The target is a Staphylococcus transcriptional regulator of the SarA/Rot family, possibly just one domain of it. Its site is mostly helical, a patch of leucine, isoleucine and phenylalanine side chains bordered by acids and lysines. The binder is a 117-residue nanobody, numbered sequentially along its chain rather than by an antibody scheme.

Target sequence: MNHTEKKIISELKKRHNLKLNDILFLHHLKTTDSRRISLHKVKQSIDFSLMEIHKSLTALTENGIIGKERSTEDERKVFITITDEQEEKMTEVLENFKILIKDTIQS

Starting nanobody: QVQLQESGGGLVQAGGSLRLSCAASGSIFSRNFMGWYRQAPGKQRELVAVIIYRITYLADSVKGRFTISRDNAKNTVYLQMDSLRPEDTAVYYCNARIFRGGYTEYWGQGTQVTVSS

A model of the two together, with the target as the first chain:
């Protein structure tokens, strides 16, 4: 059997210290085309469980690829924040993933 | 466990369009790799397109002419083929790759696409 997807997972961990779900989460954020994204809205729109969302949010924040902040008006409201430098990194990660698909899935 | 059924192939004139469908039976997640390969007579099978969640990849030879999409409610993946060329003539195969503790790959039986000049 072809273990192509295992190679992709291994390379994501090696290159970025990320799991596949983290890449999919990043892509979801990128498609919002916003630098300040309501976590509540993400929870309503993404096809992830709450546990998966928390895991990816944690992983991406710890890697410095995204940030988060609480609303000064209501601390229960959390926003995902993306700086210019973080957007460049997001784009690099997503482009590297597409290249990895091309190089690994072609057999 | 998982079965893939392609449909939508046929004979079409160059410049025309076709839409291939791949209906999956069984447990399929939106986060599995699904895609299309093609094989022309006497040639090796080649990747045409892949979709995982909302991320798509298209081979350079079809980029700008083909689009891959999915309908999770129908458990179906589509390949929209526009501006078809005789060189696109092949048997097109749907593929699903499931990674869940292990690795399993599923193939459809194929659907013939013939593009006449």

At the outset, the nanobody's CDR1 loop reaches the target's Asp47 and Glu52, CDR2 lies against Leu24, Phe97 and Ile101, and CDR3 covers the N-terminal stretch around Glu5. Every mutation is in the nanobody, and each variant is built on, and compared with, the best design so far. All structures and all gains or losses in binding are computed, and none has been checked by measurement.

What happens with Ile55→Glu in CDR2, plus Phe99→Tyr and Tyr103→Ile in CDR3? The variant comes out behind in the prediction, without a reliable pose. In the starting design, Ile55 rests on the target's His27, Phe97 and Lys98, while Phe99 and Tyr103 lie along its N-terminal stretch. A charge beside the target's phenylalanine may be costly, but the three effects cannot be separated.

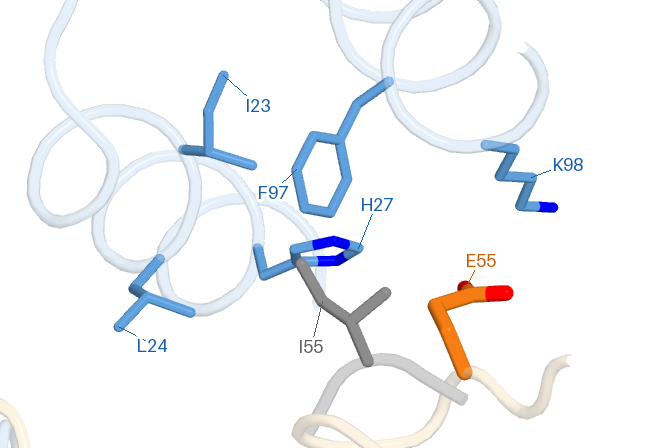
Ile55→Glu near the target's His27, Phe97 and Lys98, with the old side chain gray, the new one orange and target residues blue. These views use one predicted model apiece and draw its polar contacts as dashes; some don't hold up in repeat predictions, and the text doesn't count them.

How about two phenylalanines in CDR2, Val50→Phe and Tyr57→Phe? The prediction comes out about level, and the starting design stays. Phe50 adds the target's Ile101 to an existing contact with Ile105, while position 57 lets go of Ile101 and keeps Lys102. The binder's Arg97 also loses its salt bridge to the target's Glu5, so gains and losses may cancel.

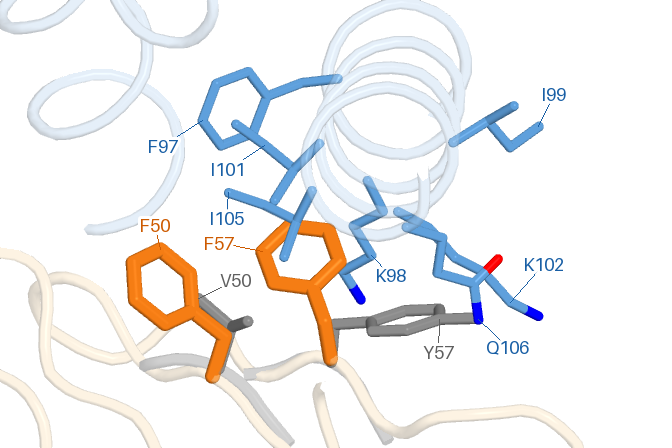
Tyr57→Phe and Val50→Phe with the target's Ile101, Lys102 and Ile105.

Where do Arg31→Trp, Tyr57→Ala and Arg97→Asn lead? This variant falls far behind in the prediction, and its placement is uncertain. Arg31 in CDR1 normally pairs with the target's Glu52, and Arg97 in CDR3 with its Glu5. Neutral replacements cannot form those salt bridges, and alanine lacks the ring that Tyr57 lays against the target's Ile101 and Lys102.

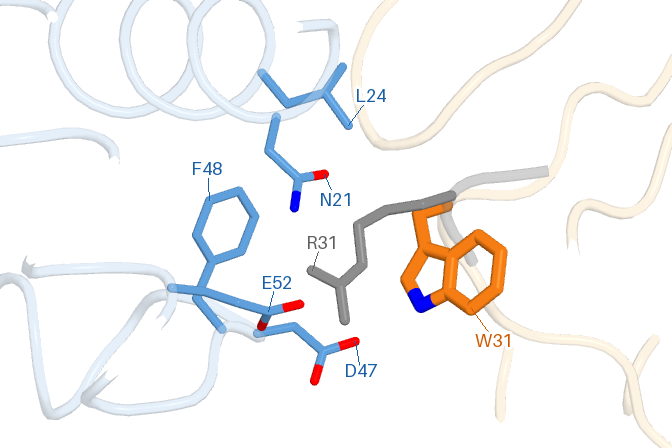
Arg31→Trp, laid onto the earlier design's pose, near the target's Leu24, Phe48 and Glu52.

And Arg31→Gly with Arg97→Tyr? The pair comes out behind in the prediction, with no dependable pose. Both salt-bridging charges are removed, along with the long side chain that Arg31 rests on the target's Leu24 and Phe48. With Tyr57 untouched this time, at least one arginine position appears to matter.

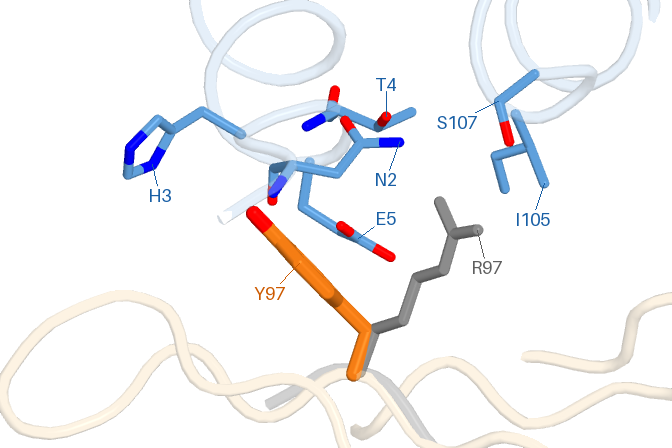
Arg97→Tyr, laid onto the earlier design's pose, near the target's Thr4 and Glu5.

What do Phe33→Gln, Tyr53→Asp and Arg97→Phe do together? They put the variant far behind in the prediction and leave its pose unresolved. Phe33 in CDR1 sits against the target's Glu5, Ile8 and Ile105, and Tyr53 in CDR2 against Leu24. Polar replacements probably suit these largely greasy surfaces poorly, and the binder again gives up the charge facing the target's Glu5.

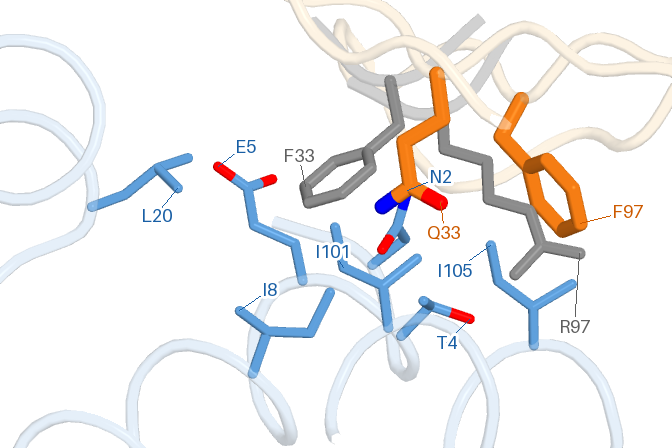
Phe33→Gln and Arg97→Phe near the target's Glu5, Ile8 and Ile105.

How does the nanobody take Tyr53→Gly, Arg54→Gly and Tyr103→Phe? It comes out ahead in the prediction, and all three mutations are carried forward. Gly53 only brushes the target's Leu24, but position 54, which scarcely reached the target as arginine, now makes a backbone hydrogen bond to its His27. Phe103 keeps the target's Glu5 while releasing Met1 and Asn2. The glycines may let CDR2 settle closer, though no mutation can be credited alone.

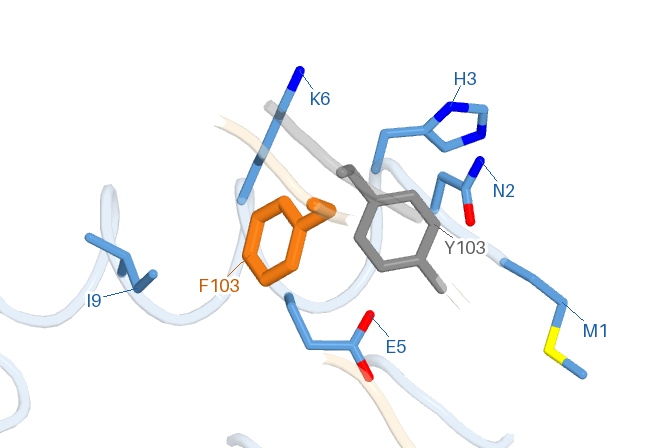
Tyr103→Phe beside the target's Met1, Asn2 and Glu5.

What follows from Gly54→Thr, Ile55→Asp and Phe103→Leu? The result lands far behind in the prediction, with no trustworthy pose. Threonine could restrict the backbone that bonds to the target's His27. Aspartate puts a charge where Ile55 now nestles among the target's Leu24, His27, Phe97 and Lys98, and leucine removes the ring over its Glu5.

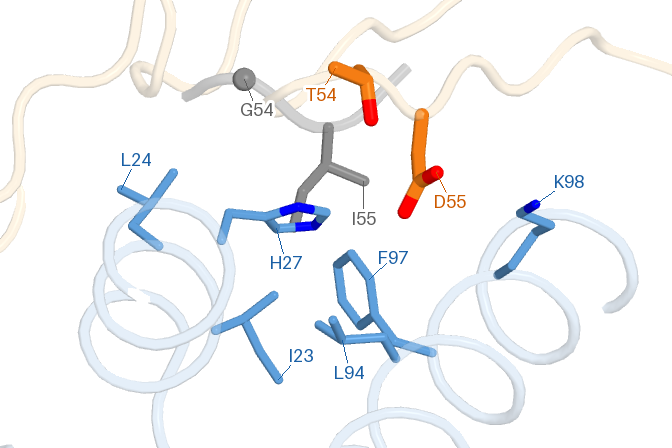
Ile55→Asp and Gly54→Thr near the target's Leu24, His27, Phe97 and Lys98.

Suppose the mutations are Phe33→Asn, Ile55→Ser and Thr56→Arg: what then? Far behind is where the prediction puts them, and the complex cannot be placed with confidence. Small polar groups replace Phe33, which lies on the target's Glu5 and Ile8, and Ile55, which lies on its Phe97. Thr56 only grazes the target's Lys98, but an arginine there might be repelled.

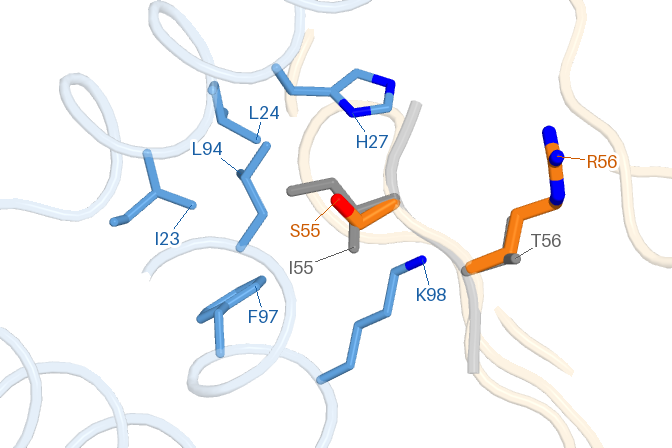
Ile55→Ser and Thr56→Arg, laid onto the earlier design's pose, near the target's His27, Phe97 and Lys98.

How do Thr56→Tyr, Tyr57→Phe and Phe103→Ile fare? They come out behind in the prediction. Tyr56 finds no lasting partner, and Ile103 still touches the target's Glu5. Phe57 adds the target's Ile105 to Ile101 and Lys102, but lacks the hydroxyl for the hydrogen bond Tyr57 now makes to Gln106. The binder's Asp60 also loses its salt bridge to the target's Lys102, so polar losses may outweigh the extra packing.

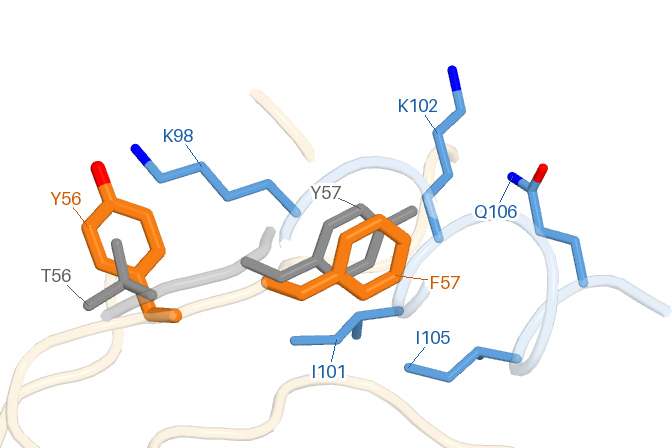
Tyr57→Phe and Thr56→Tyr with the target's Lys98, Ile101, Lys102 and Gln106.

What of Arg31→Phe, Phe33→Gly and Arg97→Trp? The prediction leaves this variant far behind, with no settled pose. Aromatic rings offer bulk but no charge to pair with the target's Glu52 and Glu5, and glycine probably leaves a gap where Phe33 meets its Ile8.

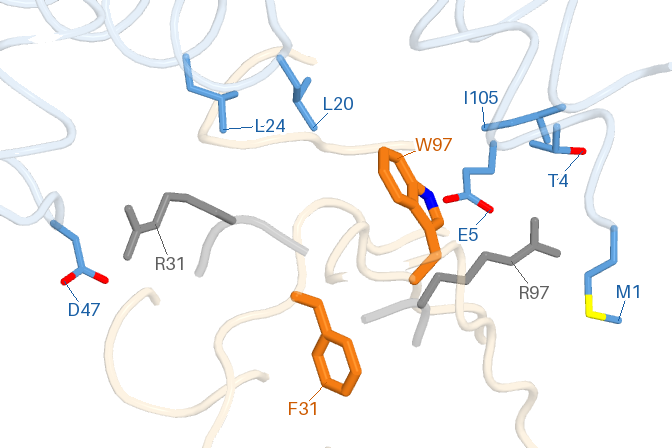
Arg97→Trp and Arg31→Phe near the target's Glu5, Leu24 and Asp47.

Where do Phe33→Lys, Gly54→Ser and Ala59→Gln leave the design? It comes out far behind in the prediction, and its pose is unclear. Lysine might seem a match for the target's Glu5, but it must also stand in for a ring against Ile8. Serine may disturb the backbone bond to the target's His27, while Ala59 in CDR2 has no stable contact to lose.

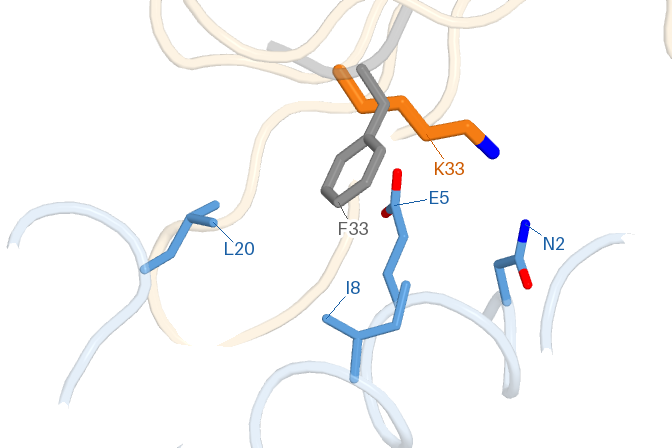
Phe33→Lys near the target's Glu5, Ile8 and Leu20.

What is the effect of Ser30→Gly, Arg31→Tyr and Thr56→Trp? The three come out far behind in the prediction. Gly30 in CDR1 drops the serine's hydrogen bond to the target's Asp47. Tyr31 trades the target's Leu24, Phe48 and Glu52 for packing on Leu20 and Asn21 and a bond to the Asn21 backbone, apparently too little compensation. Trp56 still just skims the target's Lys98, and the binder's Tyr57 slips off the target's Ile101.

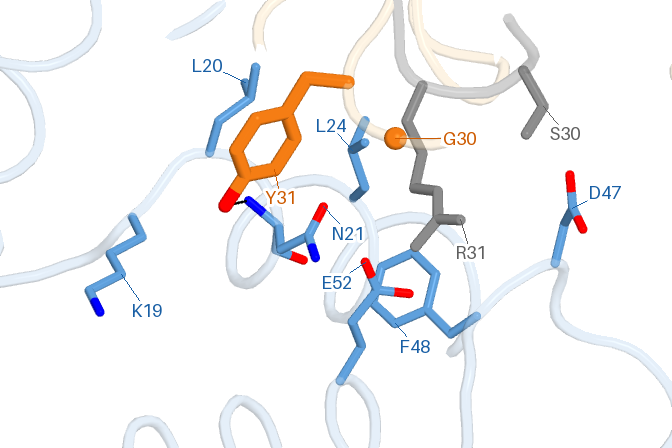
Arg31→Tyr and Ser30→Gly with the target's Leu20, Asn21, Asp47 and Glu52.

And what about Ile55→Gln with Phe103→Leu? This pair finishes far behind in the prediction, with no credible pose. Glutamine is uncharged but still polar, likely a poor substitute for isoleucine against the target's Leu24 and Phe97. Leucine also replaces the flat ring on the target's Glu5, so either mutation could be responsible.

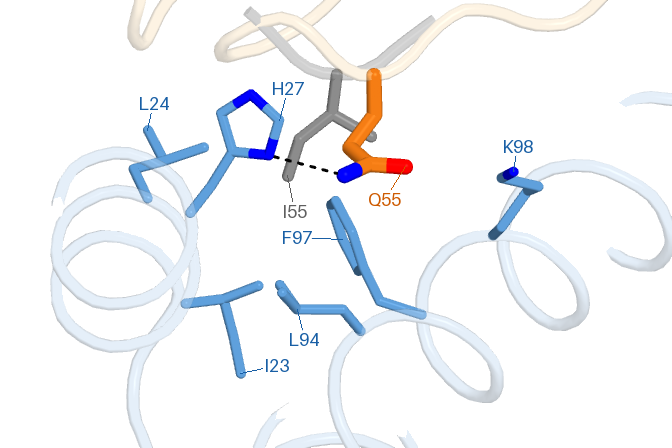
Ile55→Gln among the target's Leu24, His27, Phe97 and Lys98.

How does the combination of Arg31→Ser, Phe33→His and Phe103→Leu turn out? It comes out far behind in the prediction, its position on the target undetermined. Serine is too short and has no charge for the salt bridge to the target's Glu52. Histidine keeps a ring, but a smaller and more polar one, where Phe33 meets the target's Ile8, and position 103 loses its ring altogether.

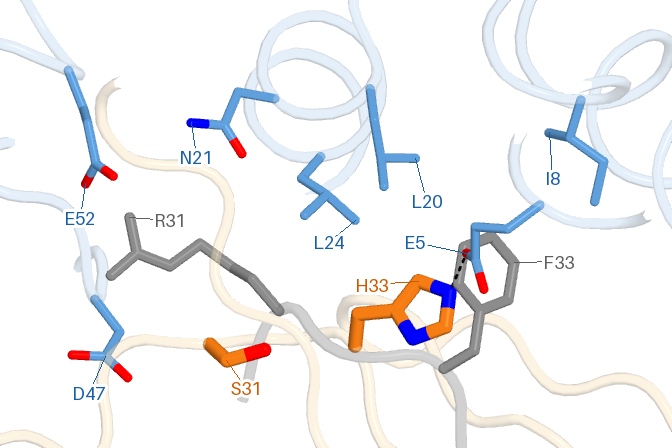
Arg31→Ser and Phe33→His near the target's Glu5, Ile8, Leu24 and Glu52.

What comes of Ile52→Val in CDR2, with Ile98→Leu and Thr104→Ala in CDR3? The variant moves ahead in the prediction and becomes the best design so far, with all three retained. Val52 keeps the isoleucine's contacts with the target's Leu20 and Phe97, and the other two positions have no lasting contact before or after. The binder's Phe99 regains packing on the target's Glu5, but the contacts do little to explain the improvement.

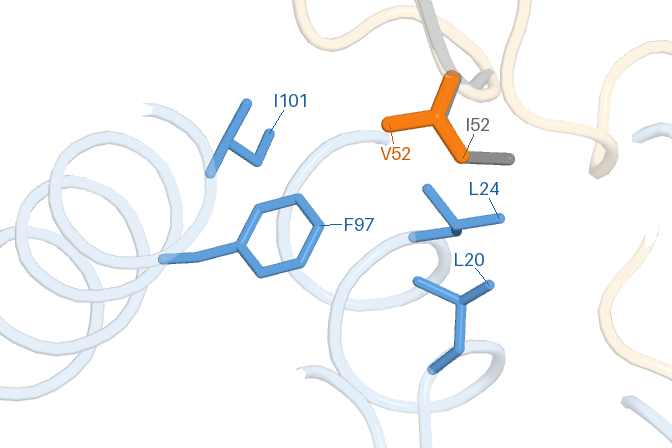
Ile52→Val beside the target's Leu20 and Phe97.

What about Ser30→Ala, Phe33→Ile and Phe103→Tyr? These fall behind in the prediction. Ala30 has no hydroxyl to bond with the target's Asp47. Phe33 by now spans the target's Glu5, Ile8, Leu20 and Phe97, whereas Ile33 rests only on Ile105, which suggests that shape matters as well as hydrophobicity. Tyr103 preserves the contacts with the target's Asn2 and Glu5, while the binder's Tyr57 loses the target's Ile101.

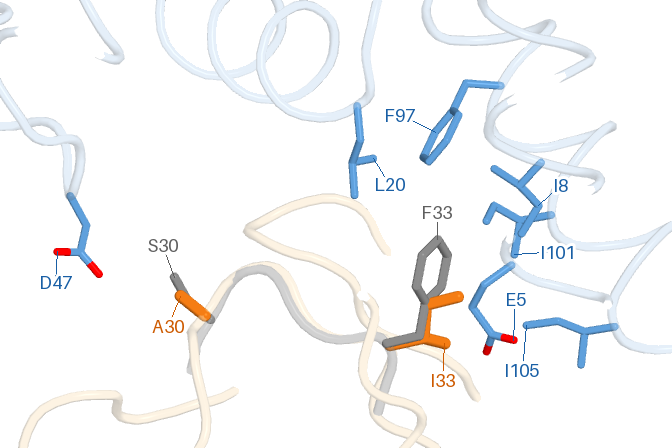
Phe33→Ile and Ser30→Ala with the target's Ile8, Leu20, Asp47 and Ile105.

Where does Arg31→Ser stand when paired with Gly53→Asp? It stands far behind in the prediction, without a convincing pose. Serine cannot reproduce the arginine's reach to the target's Leu24, Phe48, Glu52 and Asp47 backbone. Aspartate adds a charge near the target's Leu24 and may also stiffen the loop.

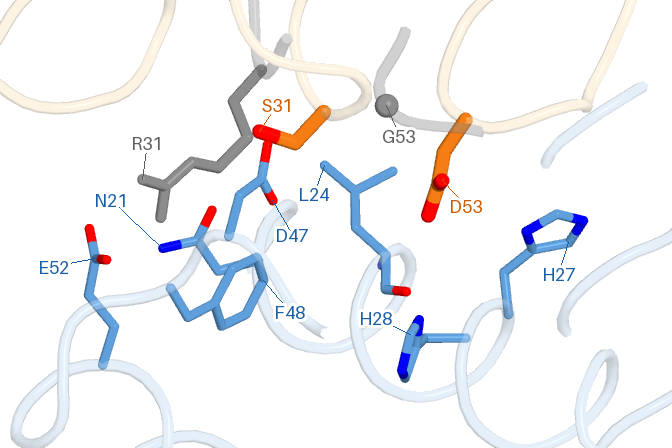
Arg31→Ser and Gly53→Asp near the target's Leu24, Asp47, Phe48 and Glu52.

What do Leu58→Asp in CDR2 and Phe99→Val in CDR3 bring? Together they come out ahead in the prediction, and both are kept. Position 58 makes no lasting contact either way. Val99 holds the target's Glu5 and Ile9 and adds Leu20. The binder's Phe103 gains the target's Lys6 and Ile9, and its Arg31 gains a hydrogen bond to the target's Asn21. A smaller side chain may let CDR3 seat more snugly, though Asp58 could contribute too.

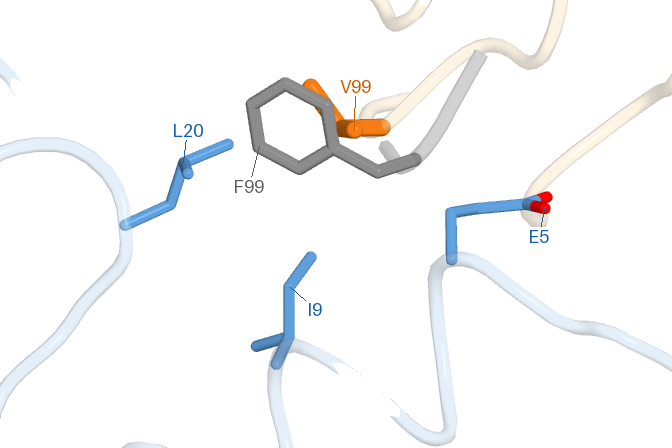
Phe99→Val against the target's Glu5, Ile9 and Leu20.

What happens with Arg31→Pro, Ile55→Tyr and Arg97→Asn? The variant comes out far behind in the prediction, and the pose shifts. Pro31 loses all the arginine's contacts, and Asn97 touches the target's Glu5 without the salt bridge or the bond to Thr4. Tyr55 hydrogen-bonds to the target's His27 but leaves Leu24, and the binder's Gly54 loses its backbone bond. New packing by the binder's Phe33, Tyr57 and Arg100 apparently cannot make up for this.

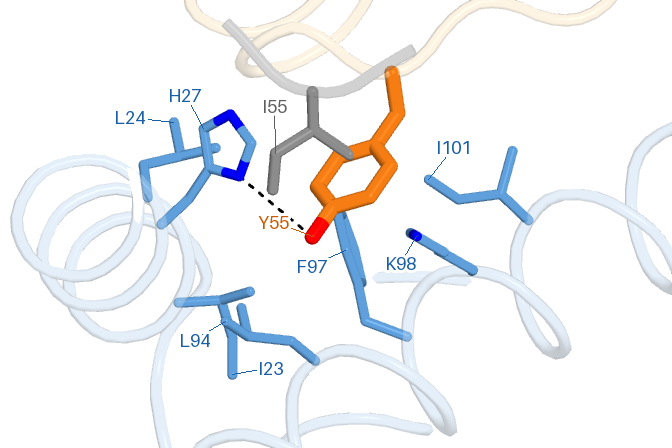
Ile55→Tyr among the target's Leu24, His27, Phe97 and Lys98.

The best design overall therefore carries Ile52→Val, Tyr53→Gly, Arg54→Gly, Leu58→Asp, Ile98→Leu, Phe99→Val, Tyr103→Phe and Thr104→Ala. It comes out far ahead of the start in the prediction, with a confidently modelled interface.

Final nanobody: QVQLQESGGGLVQAGGSLRLSCAASGSIFSRNFMGWYRQAPGKQRELVAVIVGGITYDADSVKGRFTISRDNAKNTVYLQMDSLRPEDTAVYYCNARLVRGGFAEYWGQGTQVTVSS

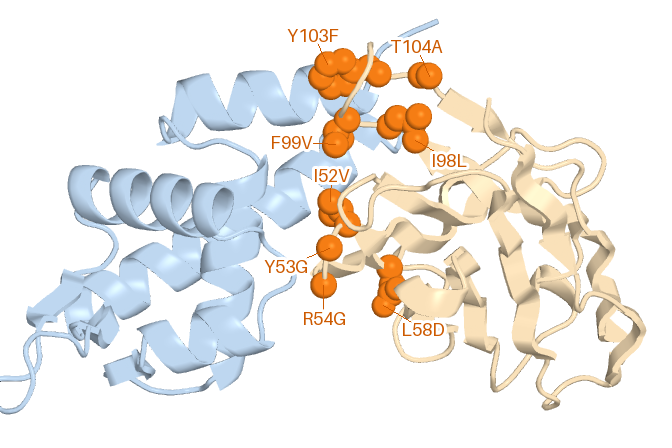
The whole final complex, with the target pale blue, the binder pale orange and side chains that differ from the start as orange spheres.

So what does this target want from a binder? Since mutations always come in groups, the answers are inferences. The predictions favor arginines at binder positions 31 and 97, paired with the target's Glu52 and Glu5, and every variant that replaces either falls behind. In the final model, the binder's Arg100 also pairs with the target's Glu52. Around the edge, the predictions favor keeping the binder's Ser30, Tyr57 and Asp60 for polar links to the target's Asp47, Gln106 and Lys102, respectively.

In the middle, they favor well-fitted hydrophobic side chains: the binder's Phe33 against the target's Ile8, Leu20 and Phe97, and its Ile55 against the target's Leu24 and Phe97. Compact valines suit binder positions 52 and 99, phenylalanine suits 103, and glycines at 53 and 54 accompany the backbone bond to the target's His27. What the predictions discourage is neutralizing Arg31 or Arg97, putting polar or charged groups at binder positions 33 and 55, crowding the two glycines, or swapping the ring at 103 for an aliphatic side chain.